# Antibody Fv design against a DUF2513 domain-containing protein

Target, the DUF2513 domain-containing protein from Lactiplantibacillus plantarum: MELNHELIRSLLLFVESNDSLLGVSDDQLRDFVKKQNVSYEQLTYVIRRLEEKDLINAYIQTGSNIVVDMSINSLTFDGHAYLDNIRDPEVWKKTKSVTSKLASVSMDIAVKVASNVVIKMLGLD

Starting Fv, numbered sequentially along each chain: VH: QVQLVQSGGGVVQPGRSLKLSCLASGYDFDNYRINWVKQRPGRGLEWIGRINFDDGTTHYNQDFKDRFTISRDKSKNTLYLQMNSLRPEDTAVYYCARLDNSQLQDWGQGTLVTVSS VL: DIQMTQSPSTLSASVGDRVTITCKASENIRLNLSWYQQKPGKAPKLLIYGAYRLRTGVPSRFSGSGSGTDFTLTISSLQPDDFATYYCGQKLDPLYTFGQGTKVEVK

Co-folded model of the target and the binder:
Amino acid sequence: MELNHELIRSLLLFVESNDSLLGVSDDQLRDFVKKQNVSYEQLTYVIRRLEEKDLINAYIQTGSNIVVDMSINSLTFDGHAYLDNIRDPEVWKKTKSVTSKLASVSMDIAVKVASNVVIKMLGLD
Amino acid sequence: QVQLVQSGGGVVQPGRSLKLSCLASGYDFDNYRINWVKQRPGRGLEWIGRINFDDGTTHYNQDFKDRFTISRDKSKNTLYLQMNSLRPEDTAVYYCARLDNSQLQDWGQGTLVTVSS
Amino acid sequence: DIQMTQSPSTLSASVGDRVTITCKASENIRLNLSWYQQKPGKAPKLLIYGAYRLRTGVPSRFSGSGSGTDFTLTISSLQPDDFATYYCGQKLDPLYTFGQGTKVEVK
Repeated sequence: MELNHELIRSLLLFVESNDSLLGVSDDQLRDFVKKQNVSYEQLTYVIRRLEEKDLINAYIQTGSNIVVDMSINSLTFDGHAYLDNIRDPEVWKKTKSVTSKLASVSMDIAVKVASNVVIKMLGLD
Repeated sequence: QVQLVQSGGGVVQPGRSLKLSCLASGYDFDNYRINWVKQRPGRGLEWIGRINFDDGTTHYNQDFKDRFTISRDKSKNTLYLQMNSLRPEDTAVYYCARLDNSQLQDWGQGTLVTVSS
Repeated sequence: DIQMTQSPSTLSASVGDRVTITCKASENIRLNLSWYQQKPGKAPKLLIYGAYRLRTGVPSRFSGSGSGTDFTLTISSLQPDDFATYYCGQKLDPLYTFGQGTKVEVK
């Protein structure tokens, strides 16, 4: 499954805006999926990739090879740093412009490109 | 089933170096996240750092960053803890532990390192 | 640095007792807390994650509660297999911090 970076940006914004002591619940994530018009499987794939790269703290419970419960406890510090870079529409537009040169973009590349875009926009390169 | 098999411990003199190994198996991802944890005799657990096996990205506890290096060899499916300038307070059992689902799910058996003259 | 403080350091109990162990974080860590059990000469084992969620295979007599800064591990009826040292641990990227441990020993 190809990594959906628009979904990732939307999810990170959603997690930040739903700052609960109990985190983001499975019910909230199912509602998010409906609003984004994506499958629950596409969201599960994104959450696994974000958790693997230490951008979120999350839990996925499986049973009989299906996901039965899923939650996001929080963004991590690195997750917040990435979101801070890409929340700006101009940074995101330029990040997508740079990464559109590739057929698919890993999470690592997206993070590095977004950071580099910010550095260039601030003249720190 | 995930297995983490550790090796490379022993007795060394202060100021010397030692490299610990953690062989990972039974997990089909190339994307292991392996942590190193120190436990001095009769003491609690102390996190050293973590490596993402896939891309080699590392994170360190600042108390260890100057003397300890975490690395991996993808061809051997093995993680390493390089410990330099060893001190008597580095005498401990060292664990490798796999981070998954935002917690330390799987632990190796531990490797004893003794630093004494 | 987030510091984790456990109490008590040592707890004497009998089989069948209700055991309560507390863990306090120096900052709000929301639900990002795990509990580990360790027996002498053995590696730690994960019991509870996300403050209250039991790992598969962990007996239901174990429970976790709390959020923010104050967390509790409870063993509703202590069994012989439960005499061990318990650690809380937290992960907020990239830092992982453990409490100093609570030893549960035979009274």

All structures and binding outcomes here were predicted computationally, and none was measured.

## Trial 1: heavy Phe29Tyr

With heavy Phe29Tyr, the binder was predicted to hold the target about as firmly as the starting design, which remained the baseline. Neither ring at this CDR-H1 position made steady contact with the target, so the added hydroxyl apparently had nothing to engage.

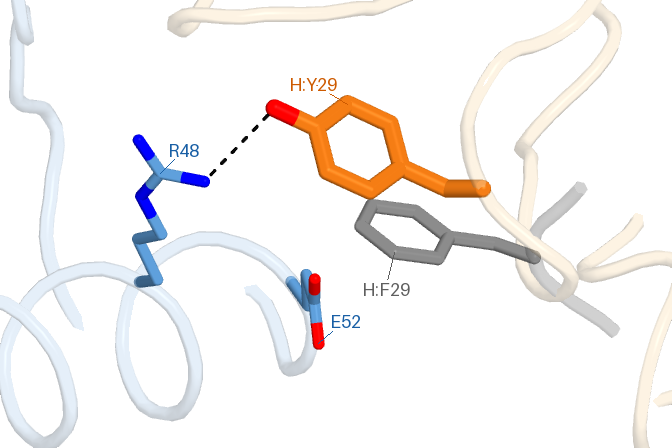
Heavy Phe29Tyr near target Arg48 and Glu52, with the old side chain in gray, the new one in orange and target residues in blue. Here and below, any dashes link polar atoms that lie close in one sampled model; the discussion ignores those that don't recur across predictions.

## Trial 2: light Lys91Gly

For light Lys91Gly, computed binding was sharply down, and the replacement was dropped. In CDR-L3, the lysine had formed a salt bridge with target Asp54 and hydrogen-bonded to target Asn57 through both side chain and backbone. The glycine variant could not be placed reliably on the target, suggesting that the long, positive side chain was an anchor. Glycine may also have loosened the loop.

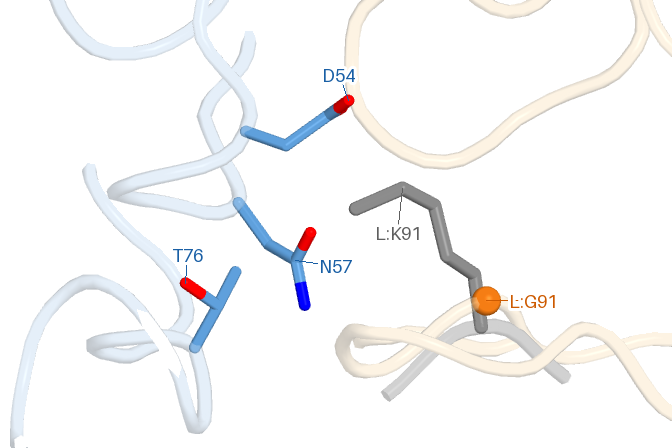
Light Lys91Gly overlaid on the earlier design's pose, with target Asp54, Asn57 and Thr76.

## Trial 3: light Pro94Lys

The light Pro94Lys variant was predicted to perform better than the baseline and took its place. The CDR-L3 proline had no lasting target contact, whereas lysine formed a salt bridge with Asp78 on a target helix. Pairing this acid with a positive charge was the likely benefit.

Nearby contacts shifted too. A backbone hydrogen bond to target Asn57 passed from light Lys91 to light Leu92, and light Leu31 gained packing against target Asn73. Light Leu92 lost its packing on target Phe77, as did light Asp93 on target Thr76.

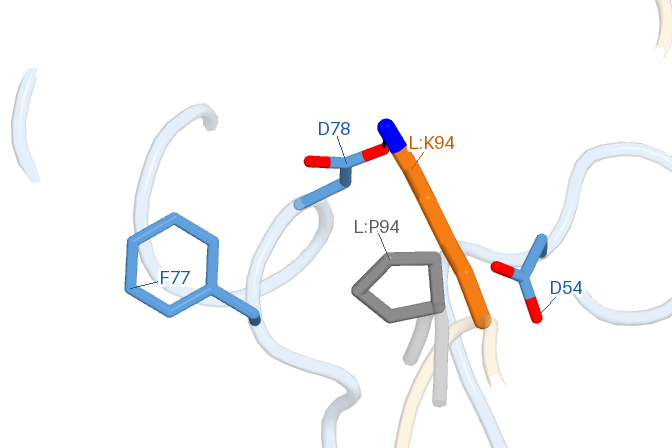
Light Pro94Lys with target Asp54, Phe77 and Asp78.

## Trial 4: light Asp93Phe

With light Asp93Phe, the modelled hold on the target was far weaker, and the baseline stood. This CDR-L3 aspartate had rested against target Phe77 and hydrogen-bonded to its backbone. The variant yielded no dependable bound structure. Although aromatic rings often pack well together, phenylalanine could not supply that side-chain hydrogen bond and may have been too bulky.

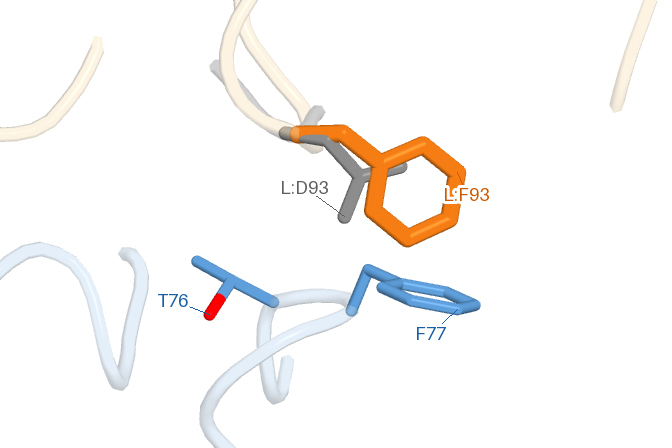
Light Asp93Phe overlaid on the earlier design's pose, with target Thr76 and Phe77.

## Trial 5: light Asn32His

Predicted binding fell steeply for light Asn32His, which was not kept. The CDR-L1 asparagine had packed against target Asn57 and hydrogen-bonded to target Asn73 and Ser74. With histidine, the binding position became uncertain. Histidine is also polar, but its larger ring probably could not reproduce the amide's bonding geometry.

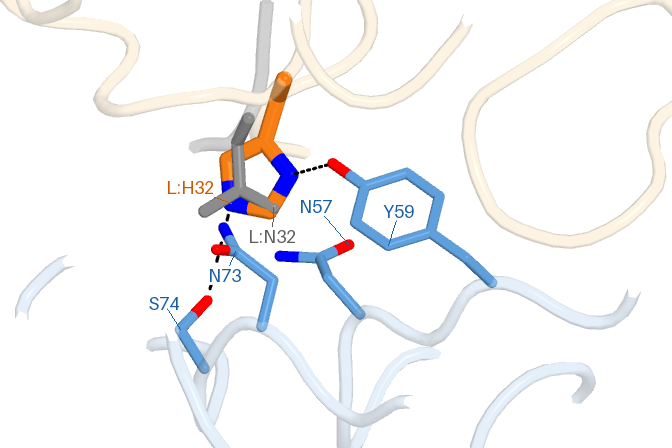
Light Asn32His with target Asn57, Tyr59, Asn73 and Ser74.

## Trial 6: heavy Ser102Tyr

The heavy Ser102Tyr variant performed far worse than the baseline in the predictions and was discarded. From CDR-H3, serine had linked a target helix and strand, hydrogen-bonding to Glu51 and the Ala58 backbone while lying against Asn57. No convincing complex emerged with tyrosine. Its hydroxyl sits at the end of a large ring, presumably too far out to serve the same partners.

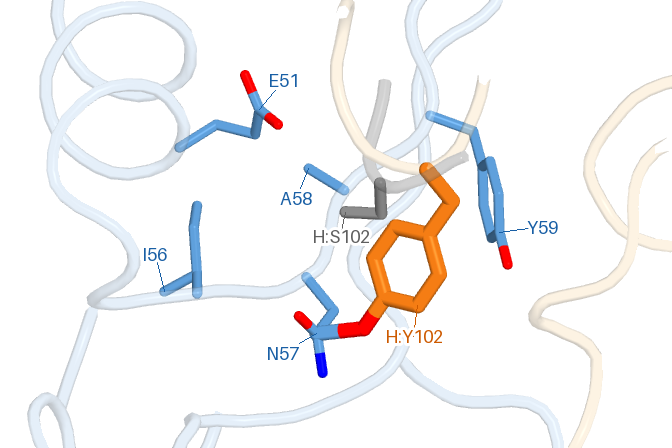
Heavy Ser102Tyr with target Glu51, Ile56, Asn57, Ala58 and Tyr59.

## Trial 7: heavy Asp54Pro

With heavy Asp54Pro, the binder was expected to hold the target about as firmly, so the baseline was unchanged. The CDR-H2 aspartate had only grazed target Lys53, and proline made no consistent contact. That marginal interaction seemed to contribute little.

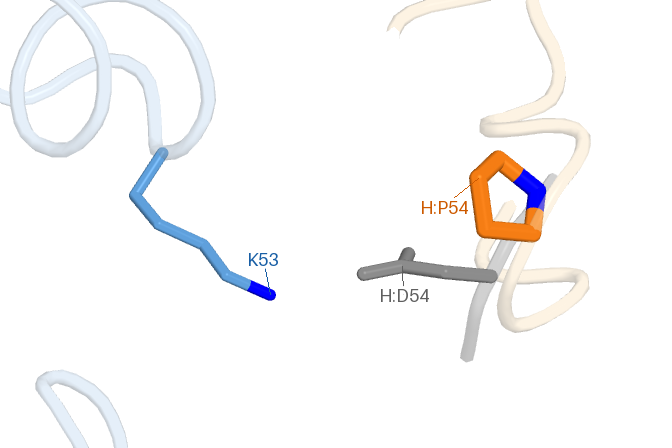
Heavy Asp54Pro with target Lys53.

## Trial 8: heavy Arg33His

For heavy Arg33His, computed binding was down, and arginine was retained. This CDR-H1 residue had packed against target Glu51, formed a salt bridge with it and hydrogen-bonded to its backbone. Histidine bonded only to the backbone of target Glu52. Hydrogen bonds from heavy Ser102 to target Glu51 and from light Arg30 to the target Asn73 backbone were also lost. Shorter and mostly neutral, histidine appeared to be a poor partner for this acidic helix face.

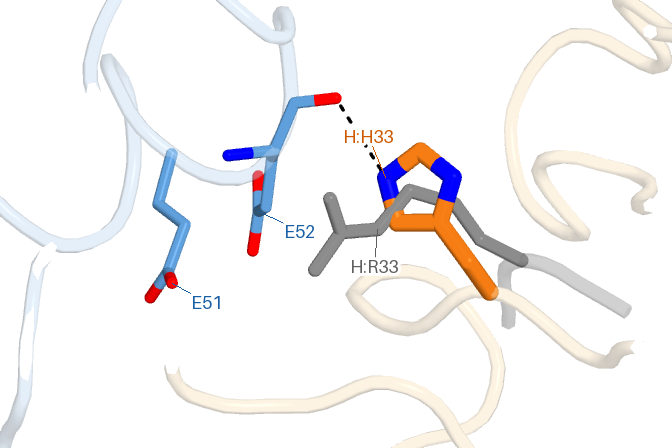
Heavy Arg33His with target Glu51 and Glu52.

## Trial 9: light Leu92Ile

The light Leu92Ile variant was predicted to perform on par with the baseline and was not adopted. Both residues hydrogen-bonded to target Asn57 through the CDR-L3 backbone, which likely explained why the change in side-chain branching mattered little.

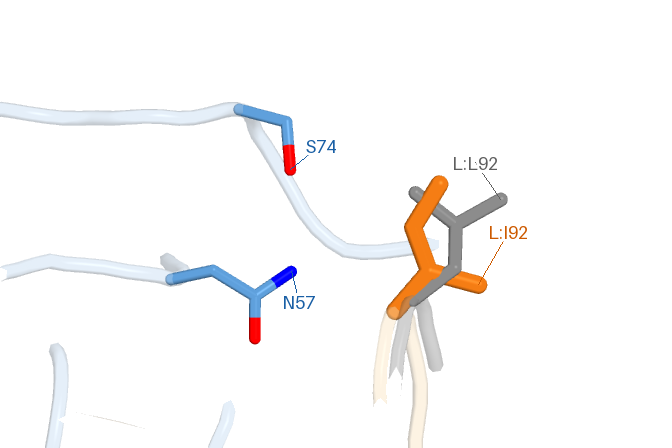
Light Leu92Ile with target Asn57 and Ser74.

## Trial 10: light Leu31Ala

With light Leu31Ala, the binder was predicted to hold the target much more firmly, and this variant, still carrying light Lys94, became the baseline. The CDR-L1 leucine had packed against target Leu21, Leu22 and Asn73. Alanine kept the Leu22 contact, while its backbone hydrogen-bonded to the Leu21 backbone and to Asn73.

Light Arg30 also gained packing on target Leu21, and light Asn32 gained a hydrogen bond to target Tyr59 and packing on target Asn73. Heavy Ser102 lost its packing on target Asn57. The smaller side chain probably let CDR-L1 settle closer to the target loop, allowing backbone bonds that leucine had obstructed.

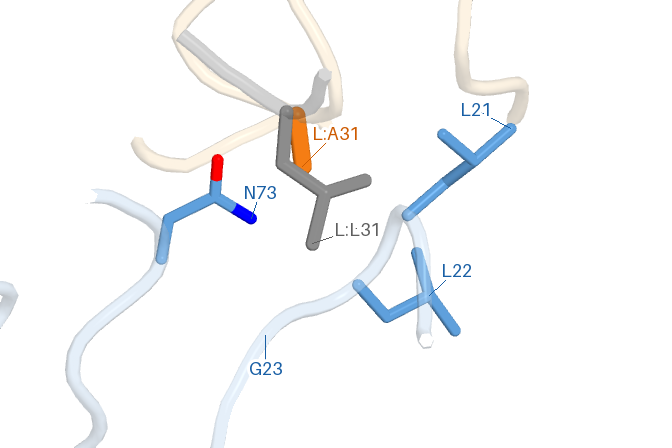
Light Leu31Ala with target Leu21, Leu22, Gly23 and Asn73.

## Trial 11: light Gly50Arg

Modelled binding declined with light Gly50Arg, and the baseline stood. The CDR-L2 glycine had only brushed target Tyr59. Arginine packed against target Tyr59 and Ser71 and hydrogen-bonded to Ser71 and the target Leu22 backbone. Light Arg30 and light Tyr49 gained hydrogen bonds to target Asn18 and Gln61, respectively, but light Arg53 lost its bond to target Ser71. The richer contacts did not explain the decline, though crowding or repulsion beside light Arg53 may have contributed.

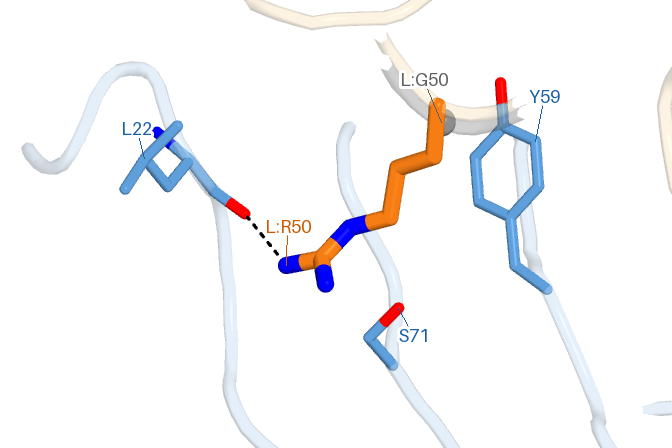
Light Gly50Arg with target Leu22, Tyr59 and Ser71.

## Trial 12: heavy Ser102Leu

The heavy Ser102Leu variant was computed to perform far worse than the baseline and was set aside. Leucine packed against target Asn57 and Tyr59 but lacked serine's hydrogen bonds to target Glu51 and Ala58. Heavy Arg33 lost its packing on target Glu52, and hydrogen bonds from light Asn32 to target Tyr59 and light Lys91 to target Asn57 disappeared. Together with the tyrosine trial, this suggested a site suited to a small, polar residue.

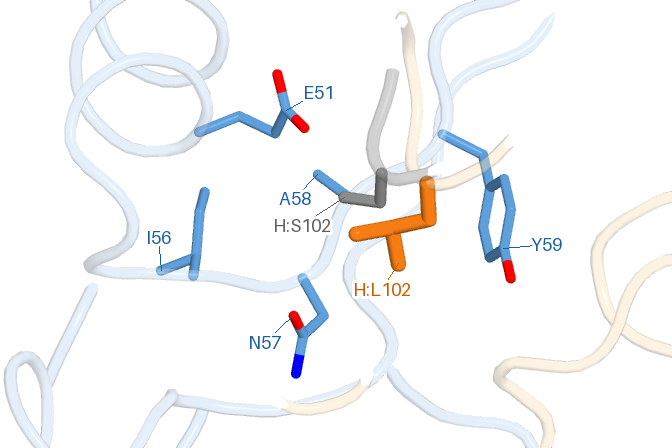
Heavy Ser102Leu with target Glu51, Ile56, Asn57, Ala58 and Tyr59.

## Trial 13: light Asn32Met

With light Asn32Met, the expected hold on the target was much weaker, so asparagine stayed. Methionine packed against target Asn57, Tyr59 and Asn73 but gave up the hydrogen bonds to target Tyr59, Asn73 and Ser74. Heavy Ser102 also lost hydrogen bonds to target Glu51 and Ala58, and heavy Arg33 its packing on target Glu52.

Light Tyr49 and Thr56 gained bonds to target Gln61, and light Arg30 packed against target Ser74, evidently without compensating. As with histidine, a larger side chain seemed unable to replace the compact amide.

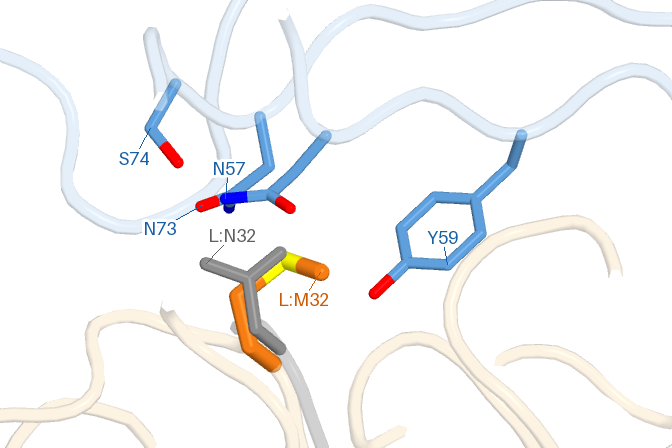
Light Asn32Met with target Asn57, Tyr59, Asn73 and Ser74.

## Trial 14: light Asn28Ile

For light Asn28Ile, predicted binding was essentially flat, and the replacement was not carried forward. Both side chains at this CDR-L1 position merely skimmed target Leu21, so isoleucine probably buried little hydrophobic surface. Light Arg53 gained a hydrogen bond to target Gln61 without evident benefit.

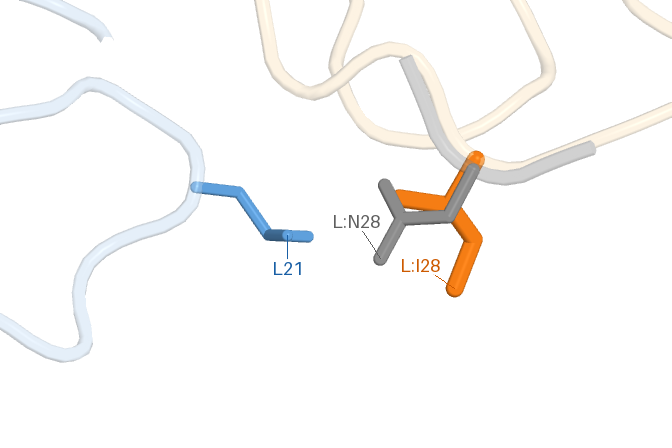
Light Asn28Ile with target Leu21.

## Trial 15: heavy Asp55Asn

The heavy Asp55Asn variant was predicted to perform about level with the baseline, which was kept. The CDR-H2 aspartate had sat near the similarly charged target Asp108, while neutral asparagine made only glancing contact with target Lys53 and Asp108. Any repulsion relieved was apparently minor.

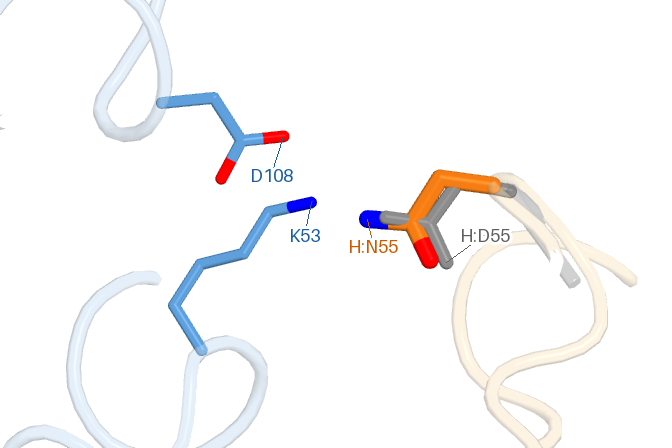
Heavy Asp55Asn with target Lys53 and Asp108.

## Final design

The best design combined light Pro94Lys and light Leu31Ala. It had a confidently modelled interface and was predicted to bind far better than the starting Fv.

Final sequence: VH: QVQLVQSGGGVVQPGRSLKLSCLASGYDFDNYRINWVKQRPGRGLEWIGRINFDDGTTHYNQDFKDRFTISRDKSKNTLYLQMNSLRPEDTAVYYCARLDNSQLQDWGQGTLVTVSS VL: DIQMTQSPSTLSASVGDRVTITCKASENIRANLSWYQQKPGKAPKLLIYGAYRLRTGVPSRFSGSGSGTDFTLTISSLQPDDFATYYCGQKLDKLYTFGQGTKVEVK

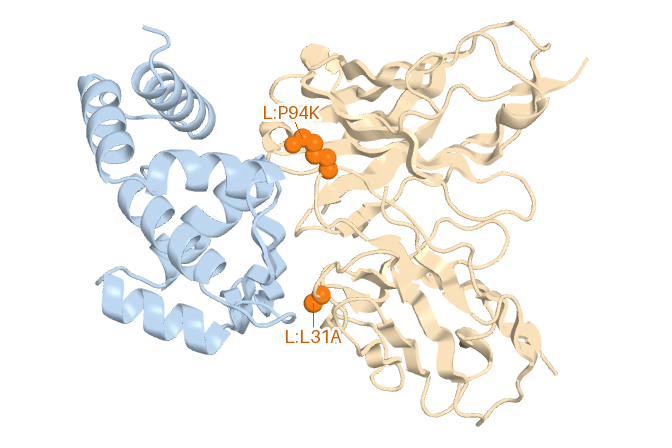
The whole final complex, with the target in pale blue, the binder in pale orange and side chains that differ from the start as orange spheres.

## What the target wanted from a binder

The predictions favored positive side chains facing the target's acids: heavy Arg33 at Glu51, light Lys91 at Asp54 and light Lys94 at Asp78. They also favored compact hydrogen-bonding residues, with heavy Ser102 between target Glu51 and Ala58, light Asn32 among target Tyr59, Asn73 and Ser74, and light Asp93 at the target Phe77 backbone. Beside target Leu21 and Leu22, a small alanine at light 31 was preferred, with the backbone making the polar contacts.

The predictions argued against losing the positive anchors, putting bulky residues at heavy 102, light 32 or light 93, and placing arginine at light 50. The replacements tried at heavy 29, 54 and 55 and light 28 and 92 made little computed difference. Overall, matched charges and close polar fit were favored over added bulk.